The target is a GIY-YIG nuclease family protein from unclassified Betaproteobacteria.

Target sequence: MLRGIVTARSLMSITSASIPFTESLIANAPQAPGVFALWAGGGIVYYGRAMTIRIALDEQLRARMLSGERVSGCSWEVAADPEQRQRELMFGYLAAHQRMPLWNDPQRLPTC

Starting nanobody, numbered sequentially along the chain: EVQLVESGGGLVQAGGSLRLSCVASGITVRDLAVAWYRQPPGNERDWVATIDPQGTQYADSVKGRFTVSRDNAKNTLYLQMNSLEPEDTATYYCWDLDNEIWGQGTLVTVSS

Predicted starting complex, target first:
């Protein structure tokens, strides 16, 4: 029997499945506020927040095309408070991995 | 303009305690999402703890010894460090997740 441990899936991970990070597939992203994750090397490398998820993903795609940084996938979650949800995801990642996602690392300038 | 200034570092004997302060200006600490990091001599910065309006989290190496708290009246975040070990010797920084800014750091030296 669990000793009162409360586990909430939505607190620790983004609910949508990762999809390939392409212009045609991100066109299906919500025109709604929320958060997103970028994936590379088999894991999450960035958590971002947006007032419009689709617009933010379009901006990320263009930025990665210019920089040449490879992104294999993305995922997203609609959230009424994107700032708070991003904090939850990033701090959950920190607790689990003892470090920030590579592109959220404060020792490296973020790309947003 | 948001600024963070750490203070309270110094020399302390192993087993001792020390409280660090992170004074915020330009934003109220009530809503601030902050991570404490430390940089041991000659090494990269390591994550120590986080605090935001929803709660706190700690690195495995400091759990049970360090506590983060907030004082809204003084617009200050605190890092209470108990049972200090020589391995805790480092420059301690607070980092604001939302504004992506660092403080200047405060040096803690733990002697055996």
């Amino acid at each position: 029997m669990l000793r009162g441990i409360v586990t909430a899936r939505s607190l620790m991970s983004i609910t949508s499945a990762s999809i390939p990070f392409t212009e045609s597939l991100i066109a299906n992203a919500p025109q709604a506020p929320g958060v997103f994750a970028l994936w590379a090397g088999g894991g999450i490398v960035y958590y971002g927040r947006a007032m419009t998820i689709r617009i933010a993903l379009d901006e990320q795609l263009r930025a990665r095309m210019l920089s040449g940084e490879r992104v294999s996938g993305c995922s997203w979650e609609v959230a009424a408070d994107p700032e708070q949800r991003q904090r939850e995801l990033m701090f959950g990642y920190l607790a689990a991995h003892q470090r920030m996602p590579l592109w959220n690392d404060p020792q490296r300038l973020p790309t947003c | 303009e948001v600024q963070l200034v750490e203070s309270g570092g110094g020399l302390v004997q192993a087993g001792g305690s020390l409280r660090l302060s992170c004074v915020a200006s330009g934003i109220t600490v009530r809503d601030l999402a902050v991570a404490w990091y430390r940089q041991p001599p000659g090494n990269e910065r390591d994550w120590v703890a986080t605090i935001d309006p929803q709660g706190t989290q700690y690195a495995d190496s400091v759990k049970g010894r360090f506590t983060v708290s907030r004082d809204n009246a003084k617009n200050t975040l605190y890092l209470q460090m108990n049972s200090l070990e020589p391995e805790d010797t480092a420059t301690y920084y607070c980092w604001d997740l939302d504004n992506e800014i660092w403080g200047q750091g405060t040096l803690v030296t733990v002697s055996s």

All structures and binding outcomes here are computed predictions, and none has been measured.

Is it true that Q57F strengthens binding? The binder's Q57, in CDR2, rests against the target's F91. No, predicted binding gets weaker, and the starting design stays. The mutant cannot be placed reliably on the target, so no contacts explain the loss.

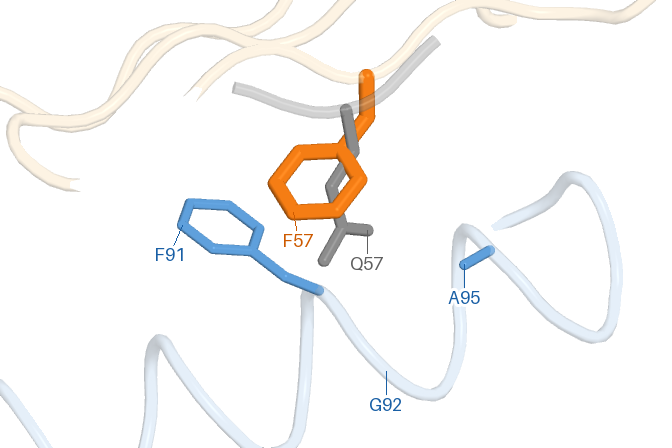
Q57F is shown with the old side chain in gray, the new one in orange, and target F91, G92 and A95 in blue. The close-ups each come from a single predicted structure, whose polar contacts are dashed; the text goes by what most predictions agree on, which may be fewer bonds.

Do I51V, D52R and L97H together favor or disfavor binding? Binder I51 grazes target F91, D52 lies against R87 and F91, and L97 meets M90 and F91. They disfavor predicted binding and are dropped. The pose is uncertain, but an arginine beside target R87 could be repelled, and histidine may suit the hydrophobic patch less well than leucine.

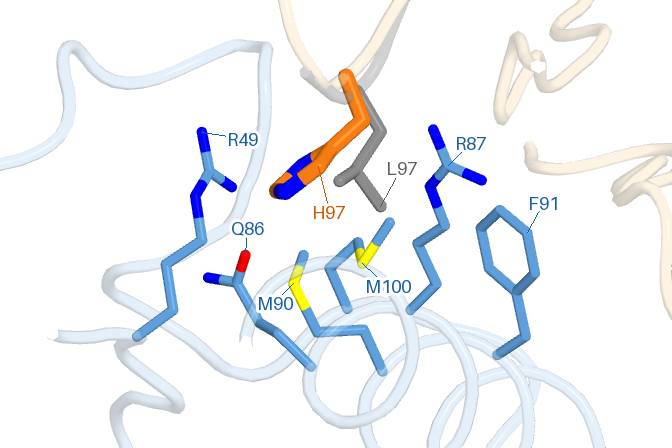
L97H is laid onto the earlier pose, near target R87, M90 and F91.

Does binding go down after A33K, D52I and D98G? Binder A33 and D52 both touch target R87 and F91, while D98 forms a salt bridge with R87 near the like-charged E83. Yes, it is predicted to go down. No dependable pose emerges, though removing two acids and adding a lysine around a positive arginine is a plausible cause.

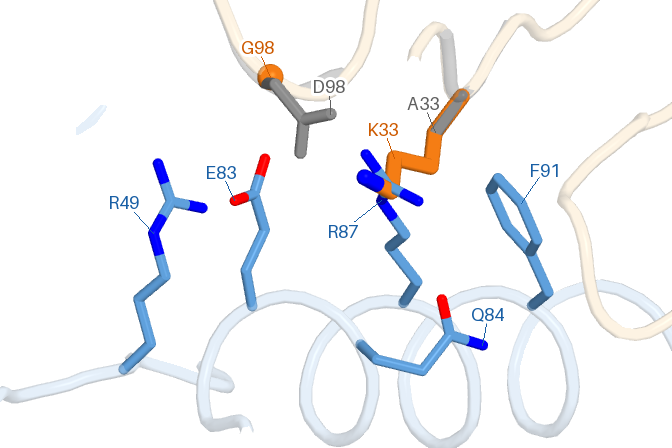
A33K and D98G are overlaid on the earlier pose, with target E83, R87 and F91.

What verdict would you give T50V, I51M and Q54T? Binder T50 sits against target F91, I51 brushes it, and Q54 just reaches Q84 and E88. Unfavorable: computed binding falls. The mutant's placement is unresolved, and no single swap can be blamed.

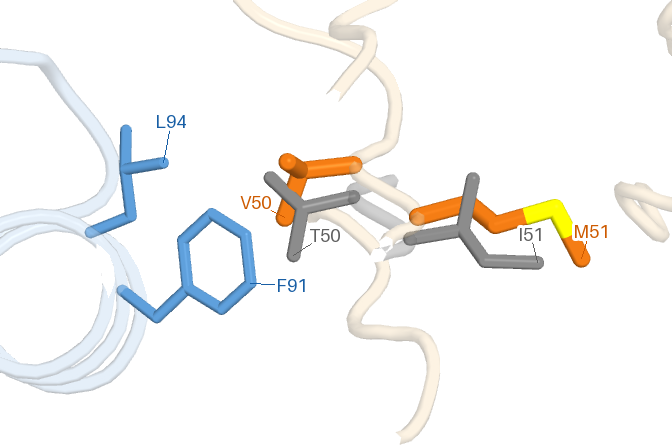
T50V and I51M appear with target F91 and L94.

Do Q54T, Q57V and D98Q hurt or help? Binder Q54 skims target Q84 and E88, Q57 contacts F91, and D98 pairs with R87. They hurt predicted binding, so the starting design still stands. There is no trustworthy pose, but neutral glutamine cannot keep the salt bridge, which may contribute.

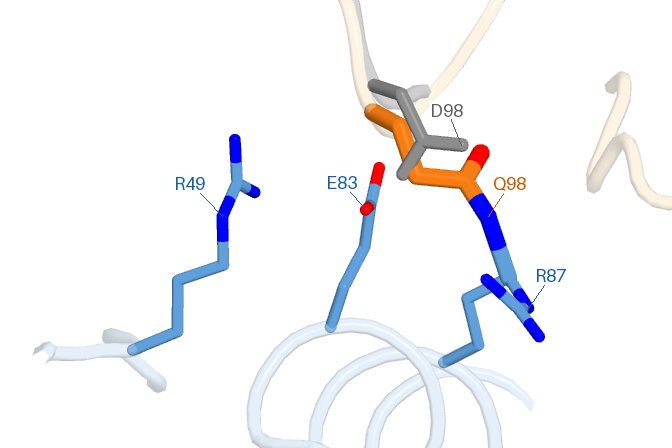
D98Q is shown near target R49, E83 and R87.

Would you say G55R strengthens binding? The binder's G55, in CDR2, has no stable contact with the target. Yes, predicted binding improves, and this becomes the best design so far. R55 lies against target F91, and binder D60 now packs against Q98, although A33 loses F91 and L97 loosens from M90 and F91. Arginine's long chain and flat tip probably cover aromatic surface that glycine cannot reach.

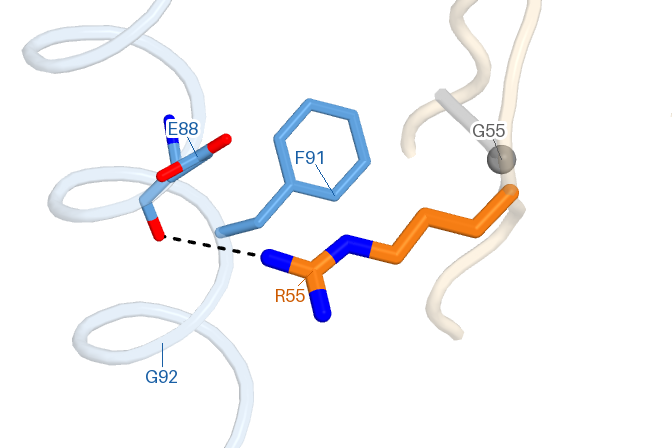
G55R appears beside target E88, F91 and G92.

Does L97M favor or disfavor binding? The binder's L97, in CDR3, now only grazes target R87, M90 and M100. It does neither in the prediction, and leucine stays. Methionine merely brushes M90 and M100, apparently trading one loose hydrophobic contact for another.

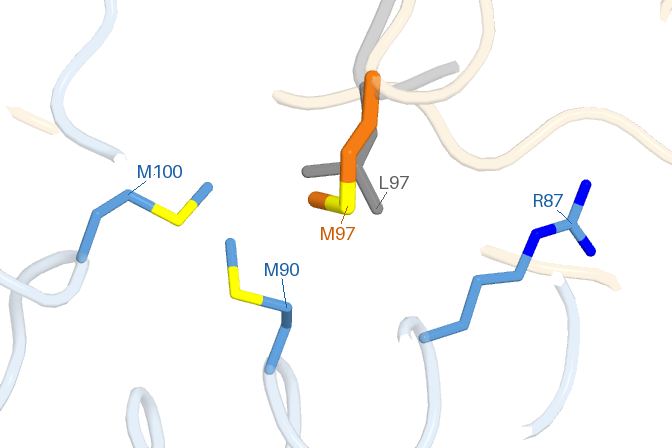
L97M is shown with target R87, M90 and M100.

Does binding drop with A33T, R55S and D98P? Binder A33 touches target R87, R55 covers F91, and D98 bridges to R87. Yes, predicted binding drops sharply. The pose is unreliable, but serine lacks arginine's reach, and proline removes a charge while constraining CDR3, so several causes are possible.

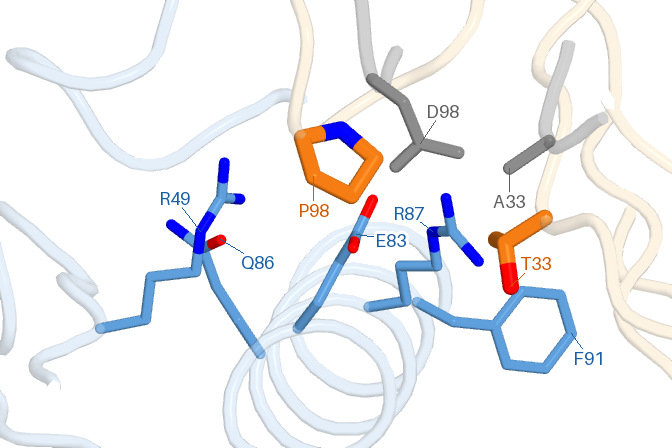
D98P and A33T appear near target E83, R87 and F91.

How would you judge I51D, R55G and D98E? Binder I51 lightly touches target F91, R55 rests on it, and D98 pairs with R87. Very unfavorable: computed binding is far weaker, with no clear pose. Undoing the helpful G55R probably costs something, and a charge at the usually inward-facing position 51 may disturb the fold.

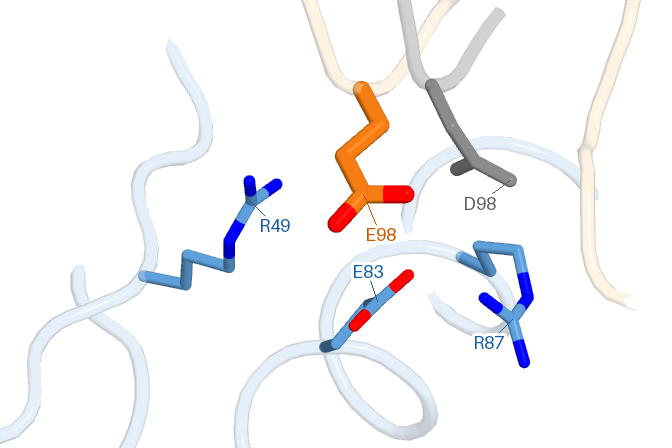
D98E is drawn with target R49, E83 and R87.

Does A33Q alone hurt or help? The binder's A33, in CDR1, is tucked against target R87. It hurts predicted binding badly. The mutant cannot be positioned with confidence, but a reasonable inference is that glutamine needs more room than this spot offers.

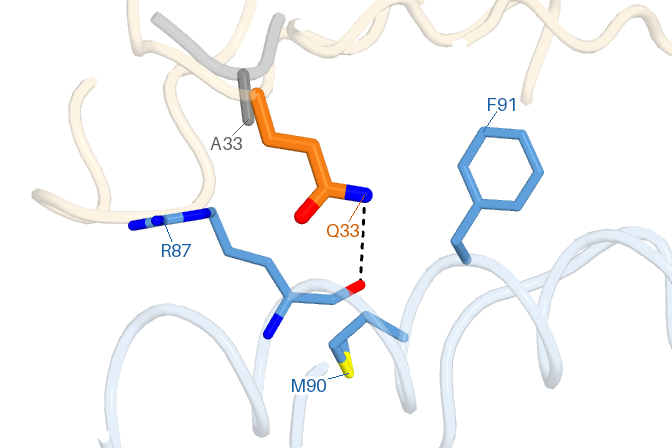
A33Q is shown beside target R87, M90 and F91.

Is it true that R30S, T56Y and L97M strengthen binding? Binder R30 and T56 make no lasting target contact, and L97 skims R87, M90 and M100. It is: predicted binding improves, and all three swaps are carried forward. S30 stays off the target, Y56 brushes F91, M97 settles against M100, and binder D52 gains a salt bridge with R87. Since L97M alone is neutral, the gain seems to need at least one of its companions.

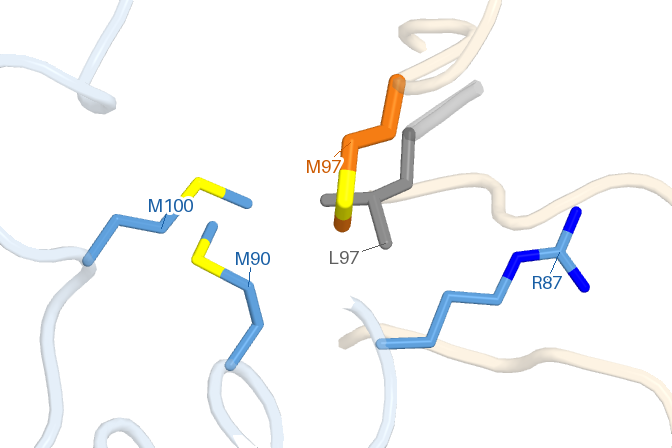
L97M appears among target R87, M90 and M100.

Do T50Y, Q57E and N99R favor or disfavor binding? Binder T50 touches target F91 and L94, Q57 touches both plus A95, and N99 has no steady partner. They favor predicted binding, giving a new best design so far. Y50 keeps F91 and L94, E57 keeps F91 and A95, and R99 remains unengaged. Binder M97 now presses on R87 and M90, and D98 gains a backbone hydrogen bond to R49, while D52 loses its salt bridge and its F91 contact. Tyrosine may cover the hydrophobic helix face more fully, though its share is not isolated.

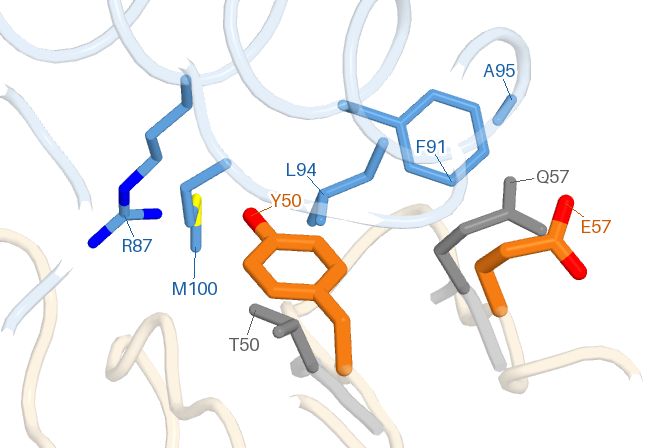
T50Y and Q57E are shown with target F91, L94 and A95.

Does binding decline after D31V, A33G and M97I? Binder D31 hydrogen-bonds to target R87 through its backbone, A33 rests against R87, and M97 contacts R87 and M90. Yes, modelled binding declines. V31 keeps the backbone bond, but G33 hardly reaches R87 and I97 retains only M90. Thinner packing around R87 is the likely cost.

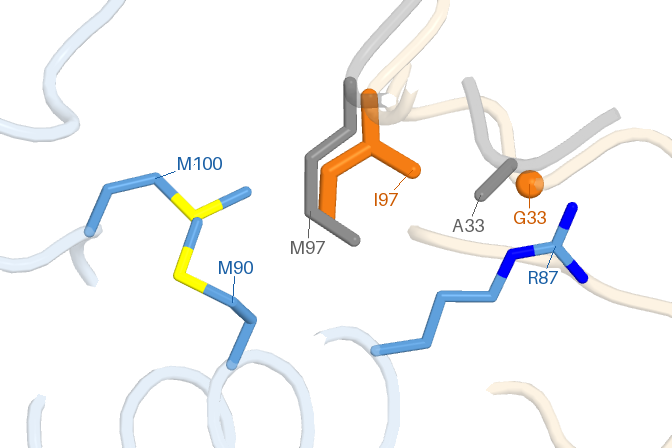
M97I and A33G appear with target R87, M90 and M100.

What is your verdict on Y50T, E57Q and M97F? Binder Y50 covers target F91 and L94, E57 meets F91 and A95, and M97 lies against R87 and M90. Strongly unfavorable, by the prediction. F97 reaches Q86, R87, M90, F91 and M100, and Q57 hydrogen-bonds to F91's backbone. Yet the pose shifts, T50 lacks the L94 contact, and binder D31 and A33 lose their hold on R87. The bulky ring may push the binder aside, though the two reversions could also be responsible.

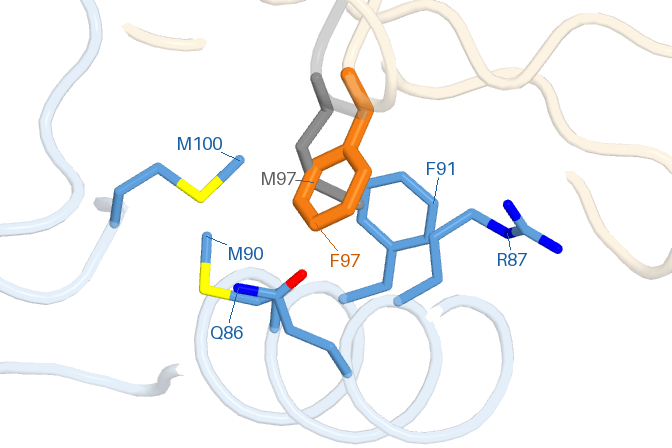
M97F is drawn among target Q86, R87, M90, F91 and M100.

Do L32F, Y56M and E57D help or hurt? Binder L32 grazes target R87, Y56 grazes F91, and E57 sits against F91 and A95. They hurt computed binding greatly. F32 and M56 keep the faint contacts, while the shorter D57 loses A95. That small change does not readily explain so large a fall.

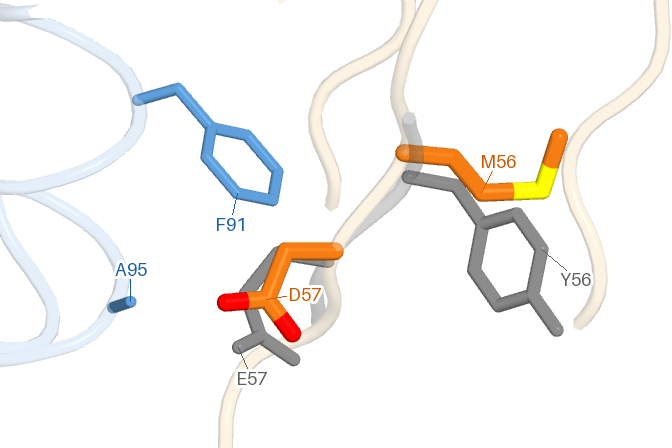
Y56M and E57D are shown near target F91 and A95.

Would you expect A35W, R55Y and A59Q to strengthen binding? Binder A35 just reaches target M100, R55 lies along E88 and F91, and A59 brushes Q98. Predicted binding is essentially unchanged, and the swaps are not kept. W35 meets L94 and M100, Y55 meets M12 and F91, and Q59 still only brushes Q98. Binder W47 gains a hydrogen bond to Q98's backbone, and E57 reaches L94. These gains may offset the lost contact with E88.

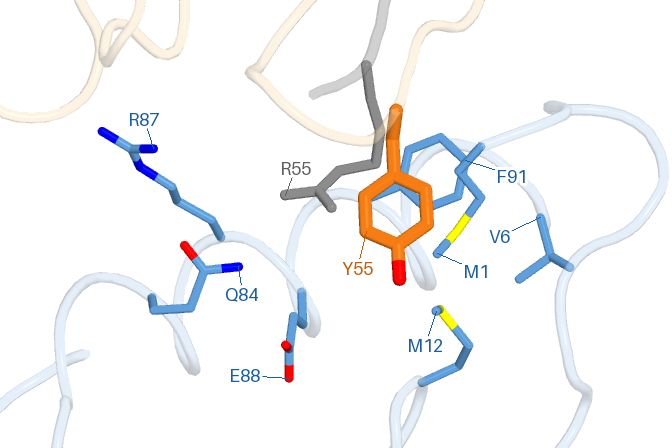
R55Y appears with target M12, E88 and F91.

Does R55T favor or disfavor binding? Binder R55 spans target E88 and F91. It disfavors predicted binding, so arginine stays. T55 keeps F91 but loses E88, suggesting that length, and perhaps positive charge near that acid, matters here.

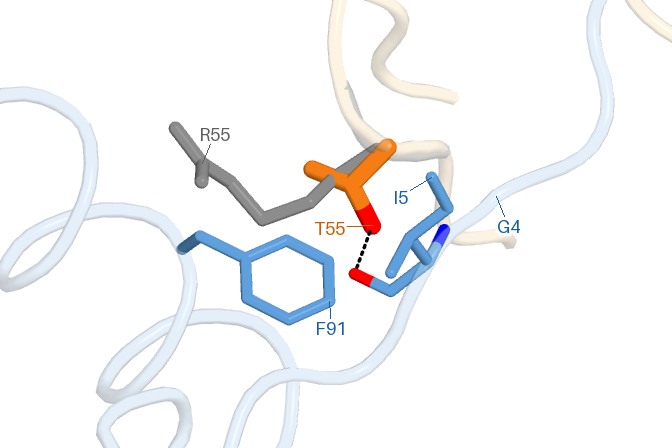
R55T is shown with the old binder laid onto the new pose, near target G4, I5 and F91.

Does binding go down with L32E, A33V and Q54I? Binder L32 skims target R87, A33 packs against it, and Q54 lightly touches Q84. Yes, computed binding falls steeply. E32 and V33 keep similar contacts, I54 leaves the target, and binder D98 loses its backbone bond to R49. Branched valine or the new charge may distort CDR1, but the contacts do not settle the cause.

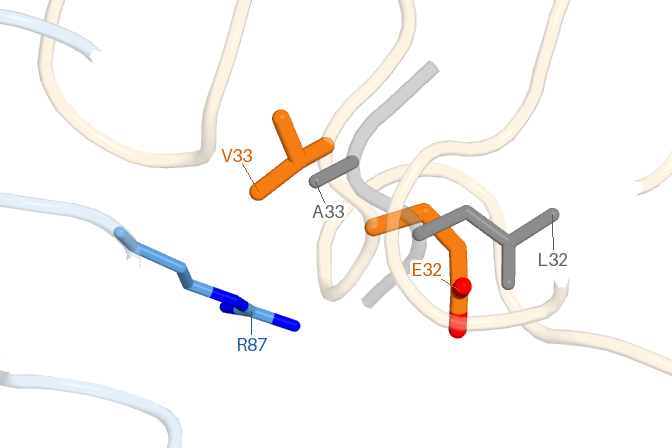
A33V and L32E are drawn beside target R87.

Do P53Q, R55V and W95L hurt or help? Binder P53 grazes target R87, R55 contacts E88 and F91, and W95 rests on M100 and P106. They hurt predicted binding severely and are discarded. No reliable pose is available, but shrinking two interface side chains plausibly strips away useful packing.

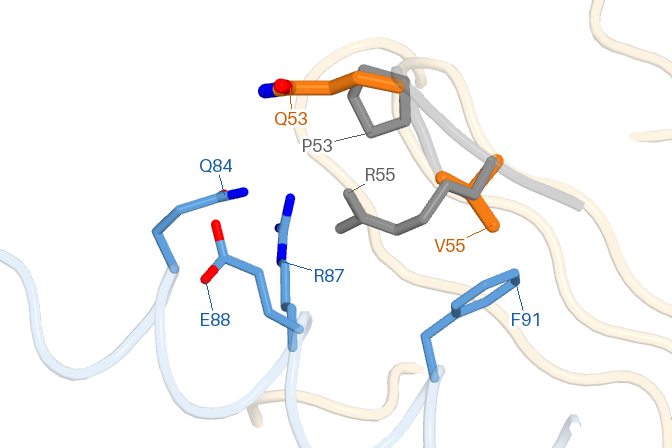
R55V and P53Q are overlaid on the earlier pose, with target R87, E88 and F91.

The best design overall carries R30S, T50Y, G55R, T56Y, Q57E, L97M and N99R. It is predicted to bind far better than the start, with moderate confidence in its modelled interface.

Final sequence: EVQLVESGGGLVQAGGSLRLSCVASGITVSDLAVAWYRQPPGNERDWVAYIDPQRYEYADSVKGRFTVSRDNAKNTLYLQMNSLEPEDTATYYCWDMDREIWGQGTLVTVSS

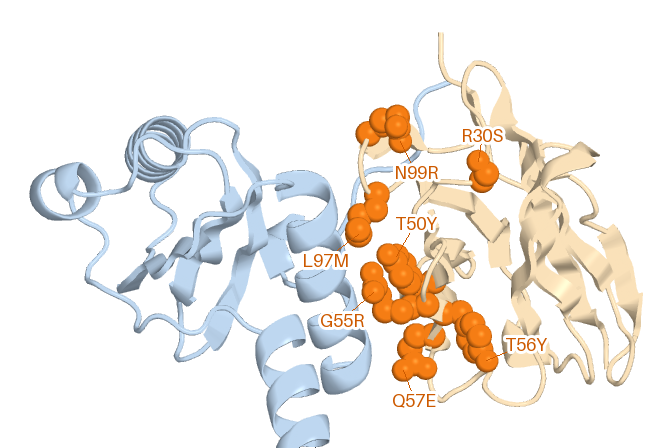
The whole final complex shows the target in pale blue and the binder in pale orange, with side chains that differ from the start as orange spheres.

The predictions favor a binder that covers the target's helix around F91 with aromatic or long side chains from CDR2: Y50 over F91 and L94, R55 along E88 and F91, and E57 reaching A95. Of these, only arginine at 55 has its benefit shown by single swaps.

Around target R87, they favor a small alanine at binder position 33, the backbone hydrogen bond from 31, a flexible methionine at 97 and a salt-bridging aspartate at 98. Every mutant that replaces A33 or D98 fares worse, although D98 is never changed alone. Binder Y37, W95 and W102 surround target P106, while W47 and D60 hold Q98, but these contacts are largely untested.

The predictions argue against enlarging position 33, shortening 55 or placing phenylalanine at 57. More tentatively, they discourage positive charge next to target R87 and a bulky ring at 97, whose extra contacts come with a shifted pose and a looser CDR1 grip on R87.